Side-chain substitutions in a minibinder against a hemerythrin-like domain-containing protein

The target was a hemerythrin-like domain-containing protein. The site was a largely helical surface, rich in glutamate, that also included a histidine and a few small hydrophobic side chains.

Target sequence: MSTDAIVLLKDDHKNIRTLFRDFENAGENAEKTKGRIVESILEALTVHTYIENEVMYPEVRERVPALEDDVLESYEEHHVADVLCAELSAMRPGDERFDAKTAVLIENVSHHIEEEEKEWFPQVREALGRKELQEIGERMTAAREKAPRRPEQPSALKKTVDAVLS

Starting sequence of the 65-residue minibinder: MTVEEFMRRKYRRYRRRYGRAPGAPELFARLDRILRRFLAAPEDEKIYYYAEFFKELREFLRSLQ

Structure prediction before any mutation:
Amino acid sequence: MSTDAIVLLKDDHKNIRTLFRDFENAGENAEKTKGRIVESILEALTVHTYIENEVMYPEVRERVPALEDDVLESYEEHHVADVLCAELSAMRPGDERFDAKTAVLIENVSHHIEEEEKEWFPQVREALGRKELQEIGERMTAAREKAPRRPEQPSALKKTVDAVLS
Amino acid sequence: MTVEEFMRRKYRRYRRRYGRAPGAPELFARLDRILRRFLAAPEDEKIYYYAEFFKELREFLRSLQ
């Protein structure tokens, strides 16, 4: 029996929130532990945003016109997150700004997740039937197998982050 | 889209969607203050005001529960 798309995304969100909590609870001098946690965060986010960008968001944008502006906004939030992930992947846990950049990533993603769960997902459930959500879930599962596991460093992402981070 | 434009879009969307919710006037007063500090901040400090802005939005959403 296939799990529907929203359940799959909420499971990802639960895992991501756990990783965020683990980072926040790591000790001041726990550089190796923080490094491992951030590597897991970067992988989880890279996979999560890939399946949303490739499958969930195009389906929602096409089938739920009332959410088109929300989807476009979410692409921008993913864009900022992708750039932060790319920068963090090039840093070491002891770098002066590593903890601060991780905290910014955590806030950006936590806000995004909150909006999806409280605003988006209920509207998607009202607009799409159980069968449609299960079919999207199957496509997301297949897309997850093909997802990149590490952040990419496209020029456009770096330019946007420079505007925020510089 | 610039980061300033993105923040202003979020501000307008929240005002439209939540302008009559409990705590909304206080939220927007804080966001106005944060945005002004973002604009005035050195480039290498703007990121912290960006994070503060989104933290306020997240906390507000949780308060509506």

All structures and binding outcomes described here were predicted by computer, and none was measured. Each mutant was built on, and compared with, the working design, meaning the best design up to that point. Residues numbered above 65 belong to the target, and the rest to the binder unless stated otherwise.

Arg13→Glu, in the binder's first helix, was expected to reduce affinity greatly. The arginine had formed salt bridges with the target's Asp70 and Glu115 and rested against Glu73, whereas the mutant could not be placed reliably on the target. An acid among these carboxylates was probably repelled.

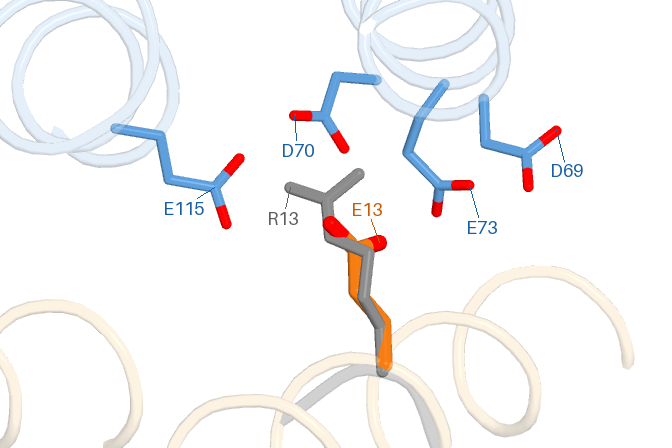
Arg13→Glu, overlaid on the earlier design's pose near Asp70, Glu73 and Glu115, with the old side chain gray, the new one orange and target residues blue. Dashes in these pictures mark polar contacts in a single prediction; only those that persist from model to model count as bonds in the text.

Reduced affinity was predicted for the combination of Arg58→Tyr and Leu61→Gln in the third helix with Gln65→His at the C terminus. Arg58 had paired with Glu107, Leu61 had lain against Glu114 and Glu115, and Gln65 had only grazed Lys118. No dependable model of the complex emerged, and the loss could not be assigned to one substitution.

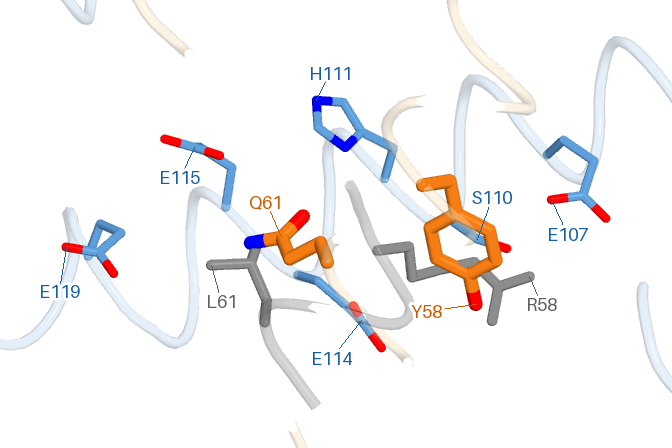
Arg58→Tyr and Leu61→Gln, with target Glu107, His111, Glu114 and Glu115.

Asp44→Asn, early in the third helix, left predicted affinity about the same. A salt bridge to the target's loop residue Arg97 gave way to a backbone hydrogen bond, suggesting that the charge pair was dispensable. Asp44 was retained.

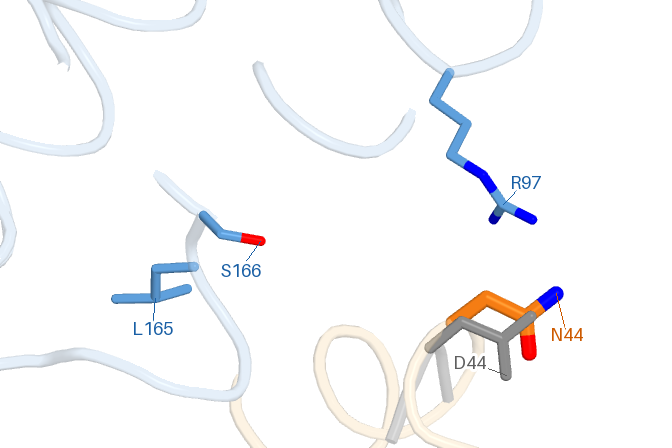
Asp44→Asn, with target Arg97, Leu165 and Ser166.

Arg13→Tyr was expected to reduce affinity. A neutral ring could not reproduce the arginine's salt bridges to Asp70 and Glu115, and the binding mode became uncertain. The penalty was milder than with glutamate, consistent with a preference for positive charge here.

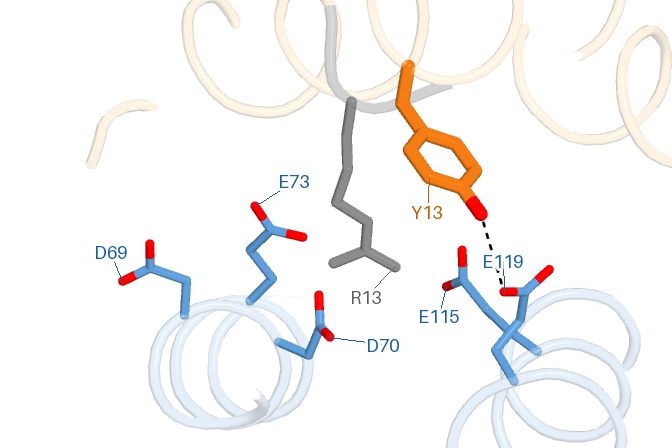
Arg13→Tyr, with target Asp70, Glu73 and Glu115.

Arg58→Lys was predicted to enhance affinity greatly, and this mutant became the working design. Lysine kept the salt bridge to Glu107 and the contacts with Ser110 and His111, and also reached Glu114. Elsewhere, Tyr14 gained a hydrogen bond to His111 and Tyr50 settled against Asn108. The compact ammonium group may have fitted this stretch of target helix better than the broad guanidinium group.

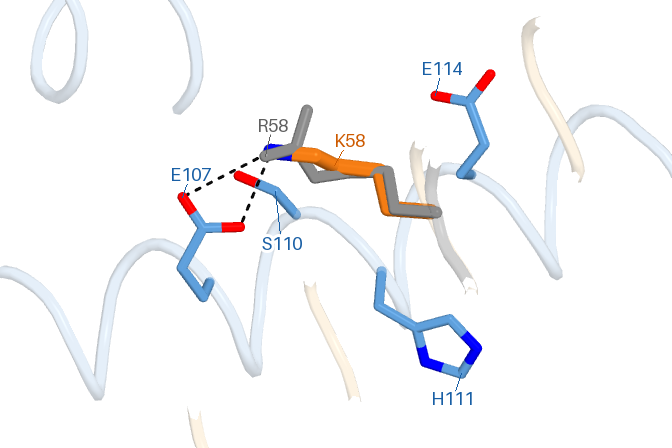
Arg58→Lys, with target Glu107, Ser110, His111 and Glu114.

With Glu43→Tyr, near the start of the third helix, expected affinity fell. The glutamate had only brushed Ala163, Val164 and Ser166 at the target's C terminus. Tyrosine lay against Ser166, and Phe38 and Ile47 picked up contacts nearby, so the contacts did not explain the decline.

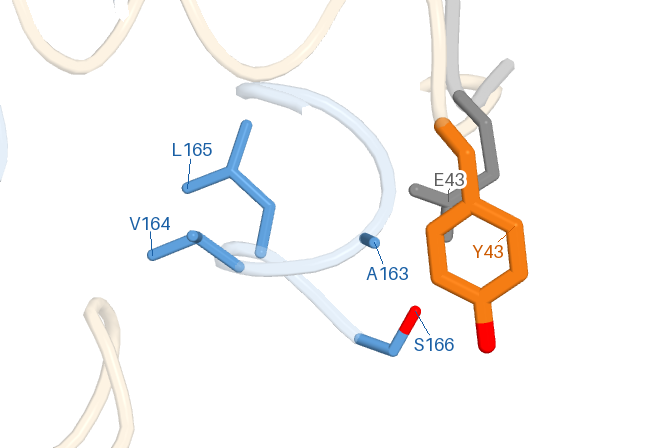
Glu43→Tyr, with target residues Ala163 to Ser166.

Phe54→Leu, in the middle of the third helix, brought a large predicted enhancement of affinity and was carried forward. Phenylalanine had contacted His111, while leucine fitted against both Asn108 and His111. That histidine also exchanged its hydrogen bond with Tyr14 for one with Lys10. Removing the rigid ring plausibly let the helices seat more comfortably.

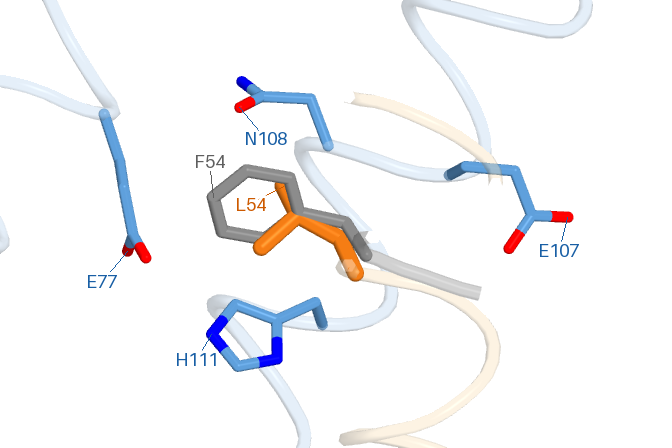
Phe54→Leu, with target Glu77, Asn108 and His111.

Tyr50→Ser, one turn away, was expected to reduce affinity. Tyrosine had covered Val80 and Asn108 and hydrogen-bonded to the latter, but serine made no lasting contact. Although it kept a hydroxyl, it was apparently too short to reach the target.

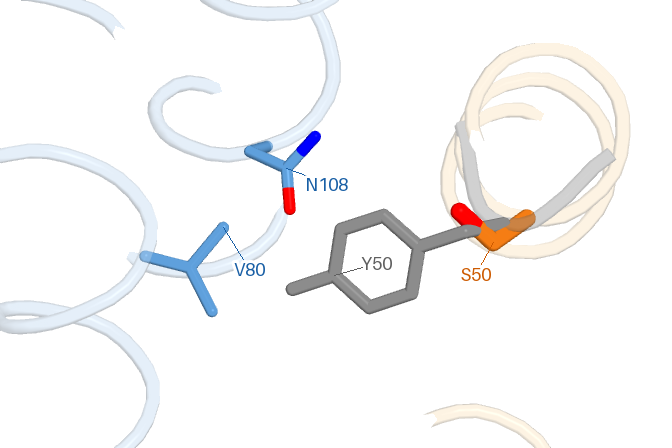
Tyr50→Ser, with target Val80 and Asn108.

A mutant combining Lys10→His and Arg17→Gln in the first helix with Leu54→Phe had greatly reduced predicted affinity and no reliable bound structure. Lys10 had formed salt bridges with Glu73, Glu77 and Glu115, and the binder's Arg17 with Asp70 and Glu119. Loss of positive charge and the return of the less favored phenylalanine could both have contributed.

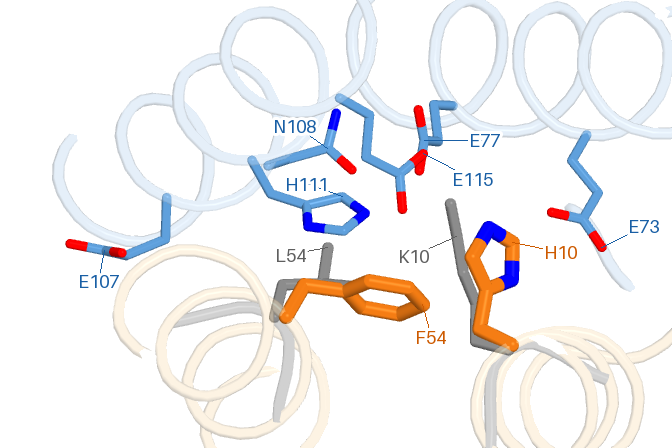
Lys10→His and Leu54→Phe, overlaid on the earlier design's pose, with target Glu73, Glu77, Asn108, His111 and Glu115.

Leu61→Val lowered the expected affinity. Leucine had lain against Glu114 and Glu115 and made a backbone hydrogen bond with Lys118. Valine held no steady contact, and Lys58 came away from Ser110 and His111. The shorter, β-branched side chain probably could not span the gap.

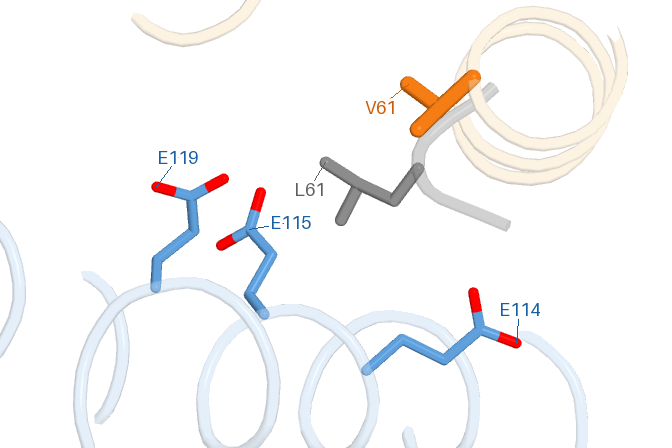
Leu61→Val, with target Glu114, Glu115 and Glu119.

For Leu54→Gln, predicted affinity was essentially unchanged, and leucine stayed. Glutamine preserved the packing against Asn108 and His111 and hydrogen-bonded to both and to Glu77, while Lys10 lost its hydrogen bond to His111. The new bonds may only have repaid the cost of removing water from the amide.

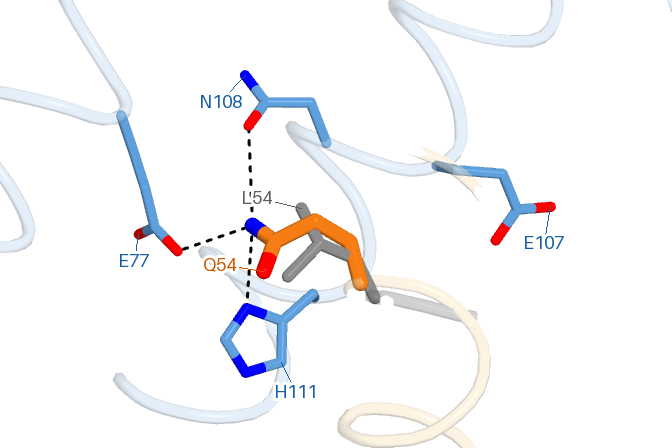
Leu54→Gln, with target Glu77, Asn108 and His111.

Lys10→Asn was expected to have little effect on affinity and was not adopted. The salt bridges to Glu73, Glu77 and Glu115 and the contact with His111 were replaced by a hydrogen bond to Glu73. Tyr14 regained its hydrogen bond to His111, but the contacts did not readily explain this tolerance.

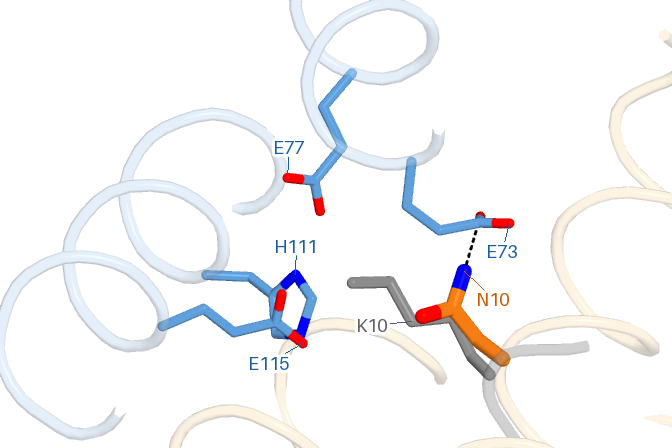
Lys10→Asn, with target Glu73, Glu77, His111 and Glu115.

Together, Arg17→Leu, Ala51→Leu and Arg62→His were predicted to reduce affinity sharply. The binder's Arg17 had paired with Asp70 and Glu119, Arg62 had paired with Glu114, and Ala51 had sat against Val104 and Glu107. The mutant could not be positioned with confidence. Lost charge and crowding at position 51 were both plausible causes, but neither was isolated.

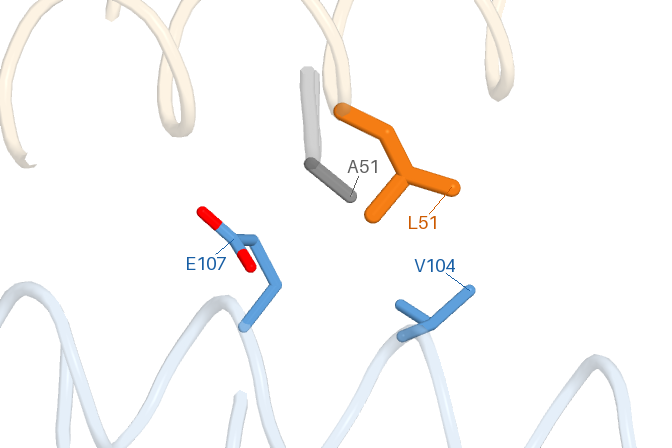
Ala51→Leu, with target Val104 and Glu107.

Arg9→Ala, in the first helix, was neutral for predicted affinity, and arginine was kept. Both side chains only skimmed Glu73, so there seemed to be little to lose.

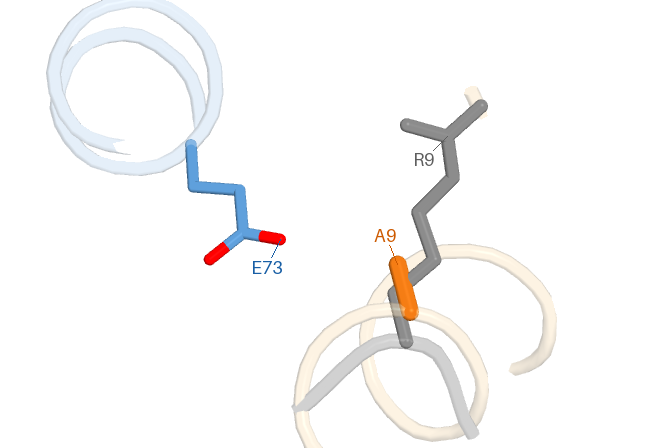
Arg9→Ala, with target Glu73.

After Arg62→Lys, late in the third helix, expected affinity was comparable and the working design stood. Lysine still touched Glu114 but lost the salt bridge to it, while escaping a close approach to the target's own Arg17. The lost attraction and relieved repulsion may have cancelled.

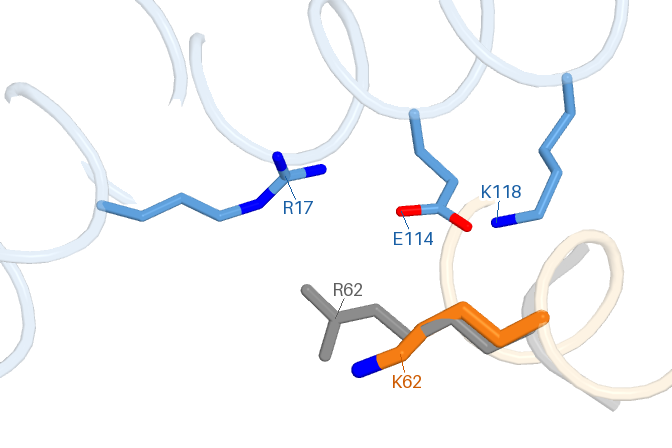
Arg62→Lys, with target Arg17, Glu114 and Lys118.

Leu61→Trp was expected to reduce affinity greatly. Tryptophan leaned on Lys118 instead of Glu114 and Glu115, and Arg13, Tyr14 and Lys58 lost contact with Glu119, Glu115 and Ser110, respectively, the first as a salt bridge and the others as packing. Taken with the valine result, this suggested a space suited to leucine's size and shape.

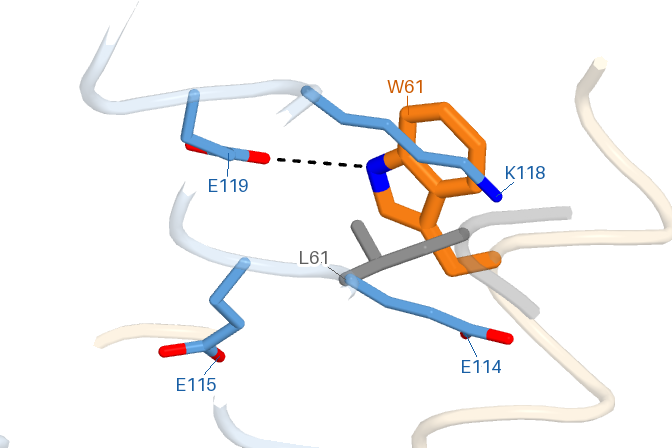
Leu61→Trp, with target Glu114, Glu115 and Lys118.

Phe6→Leu in the first helix, with Tyr48→Phe and Lys55→Arg in the third, enhanced predicted affinity, and all three entered the working design. Leu6 kept the contact with Glu73 but gave up Glu76 and Glu77. Phe48 stayed against Ala100 and Val104 without tyrosine's hydrogen bond to Arg97, and Arg55 rested on Glu107 as lysine had. Arg13 gained packing against Asp70, but the contacts offered no clear explanation, and no single substitution could be credited.

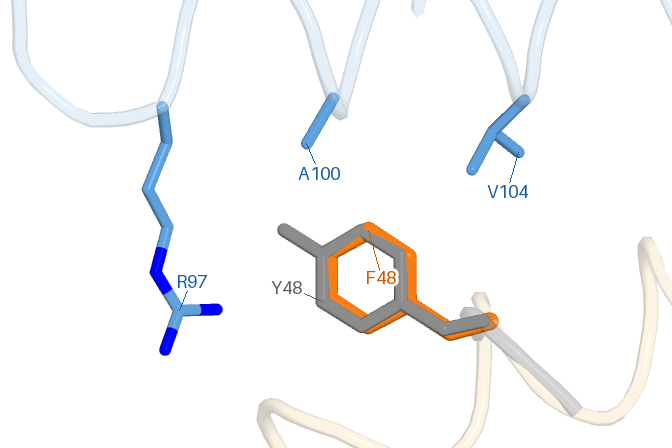
Tyr48→Phe, with target Arg97, Ala100 and Val104.

For Arg62→Asp, the prediction was reduced affinity. Aspartate formed a salt bridge with Lys118 but put negative charge beside Glu114, the arginine's former partner. The Lys58 salt bridge to Glu107 and the Leu61 backbone hydrogen bond to Lys118 also disappeared. Since lysine had been tolerated without a salt bridge, repulsion seemed a likelier cause than the missing pair with Glu114.

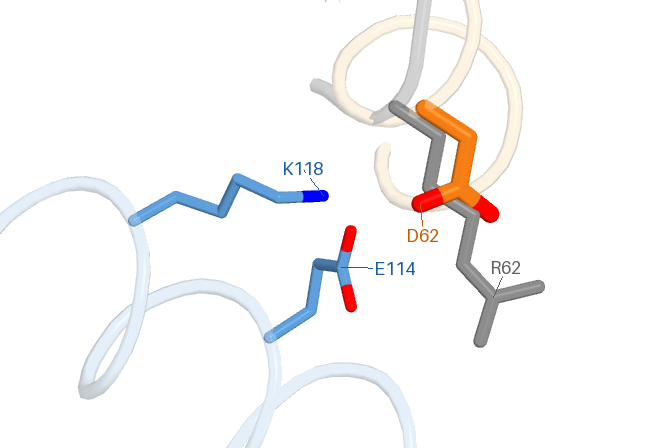
Arg62→Asp, with target Glu114 and Lys118.

The set Arg55→Lys, Leu57→Ile and Lys58→Arg was expected to reduce affinity greatly. Lys55 still met Glu107 and Ile57 still met His111. Arg58 kept the salt bridge to Glu107 but left His111, while Leu61 lost its packing against Glu114 and Glu115. The result agreed with the earlier preference for lysine at position 58, although the other substitutions may have contributed.

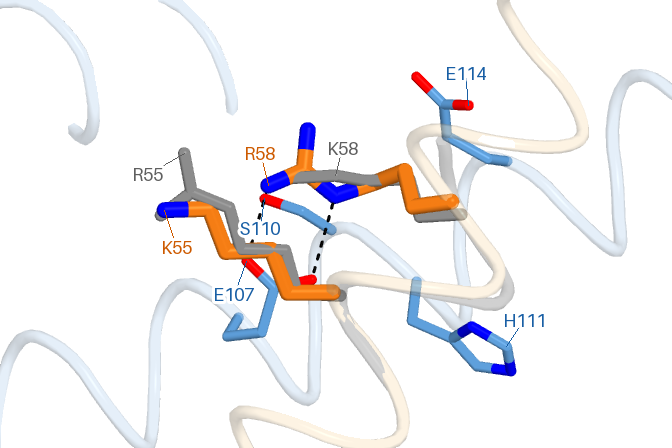
Lys58→Arg and Arg55→Lys, with target Glu107, Ser110, His111 and Glu114.

The best design overall carried Phe6→Leu, Tyr48→Phe, Phe54→Leu, Lys55→Arg and Arg58→Lys. Its interface was modelled with confidence, and its expected affinity was far above that of the starting design.

Final sequence: MTVEELMRRKYRRYRRRYGRAPGAPELFARLDRILRRFLAAPEDEKIFYYAEFLRELKEFLRSLQ

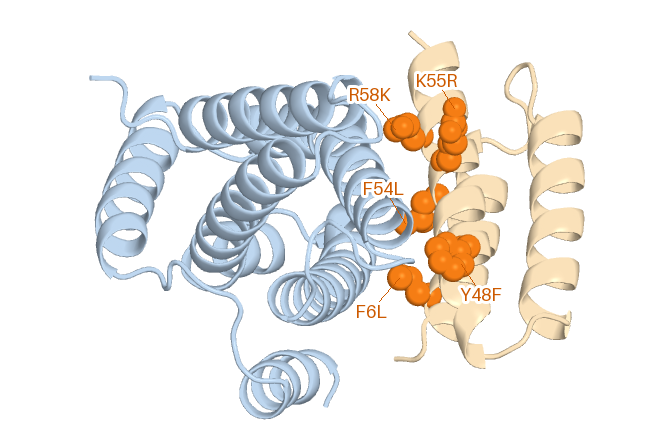
The whole final complex, with the target pale blue, the binder pale orange and side chains that differ from the start as orange spheres.

The predictions favored a binder whose first helix presented positive charge to the target's Asp70, Glu73, Glu115 and Glu119. Arginine at position 13 had the clearest support. The binder's Arg17 added salt bridges, and Tyr14 and Tyr18 added hydrogen bonds, but none of these was varied alone. Arg9 and Lys10 could each be replaced with little effect when tested, although both formed salt bridges in the final model.

On the third helix, the predictions favored close fit along the target from Glu107 to Lys118: lysine rather than arginine at position 58, leucine or glutamine rather than phenylalanine at 54, leucine at 61, and a side chain with tyrosine's reach at 50. Either arginine or lysine served at 62, while Leu6, Phe48 and Arg55 were supported only as a group. The predictions weighed against acids at 13 or 62, tyrosine at 13 or 43, serine at 50, and either the shorter valine or the bulkier tryptophan at 61.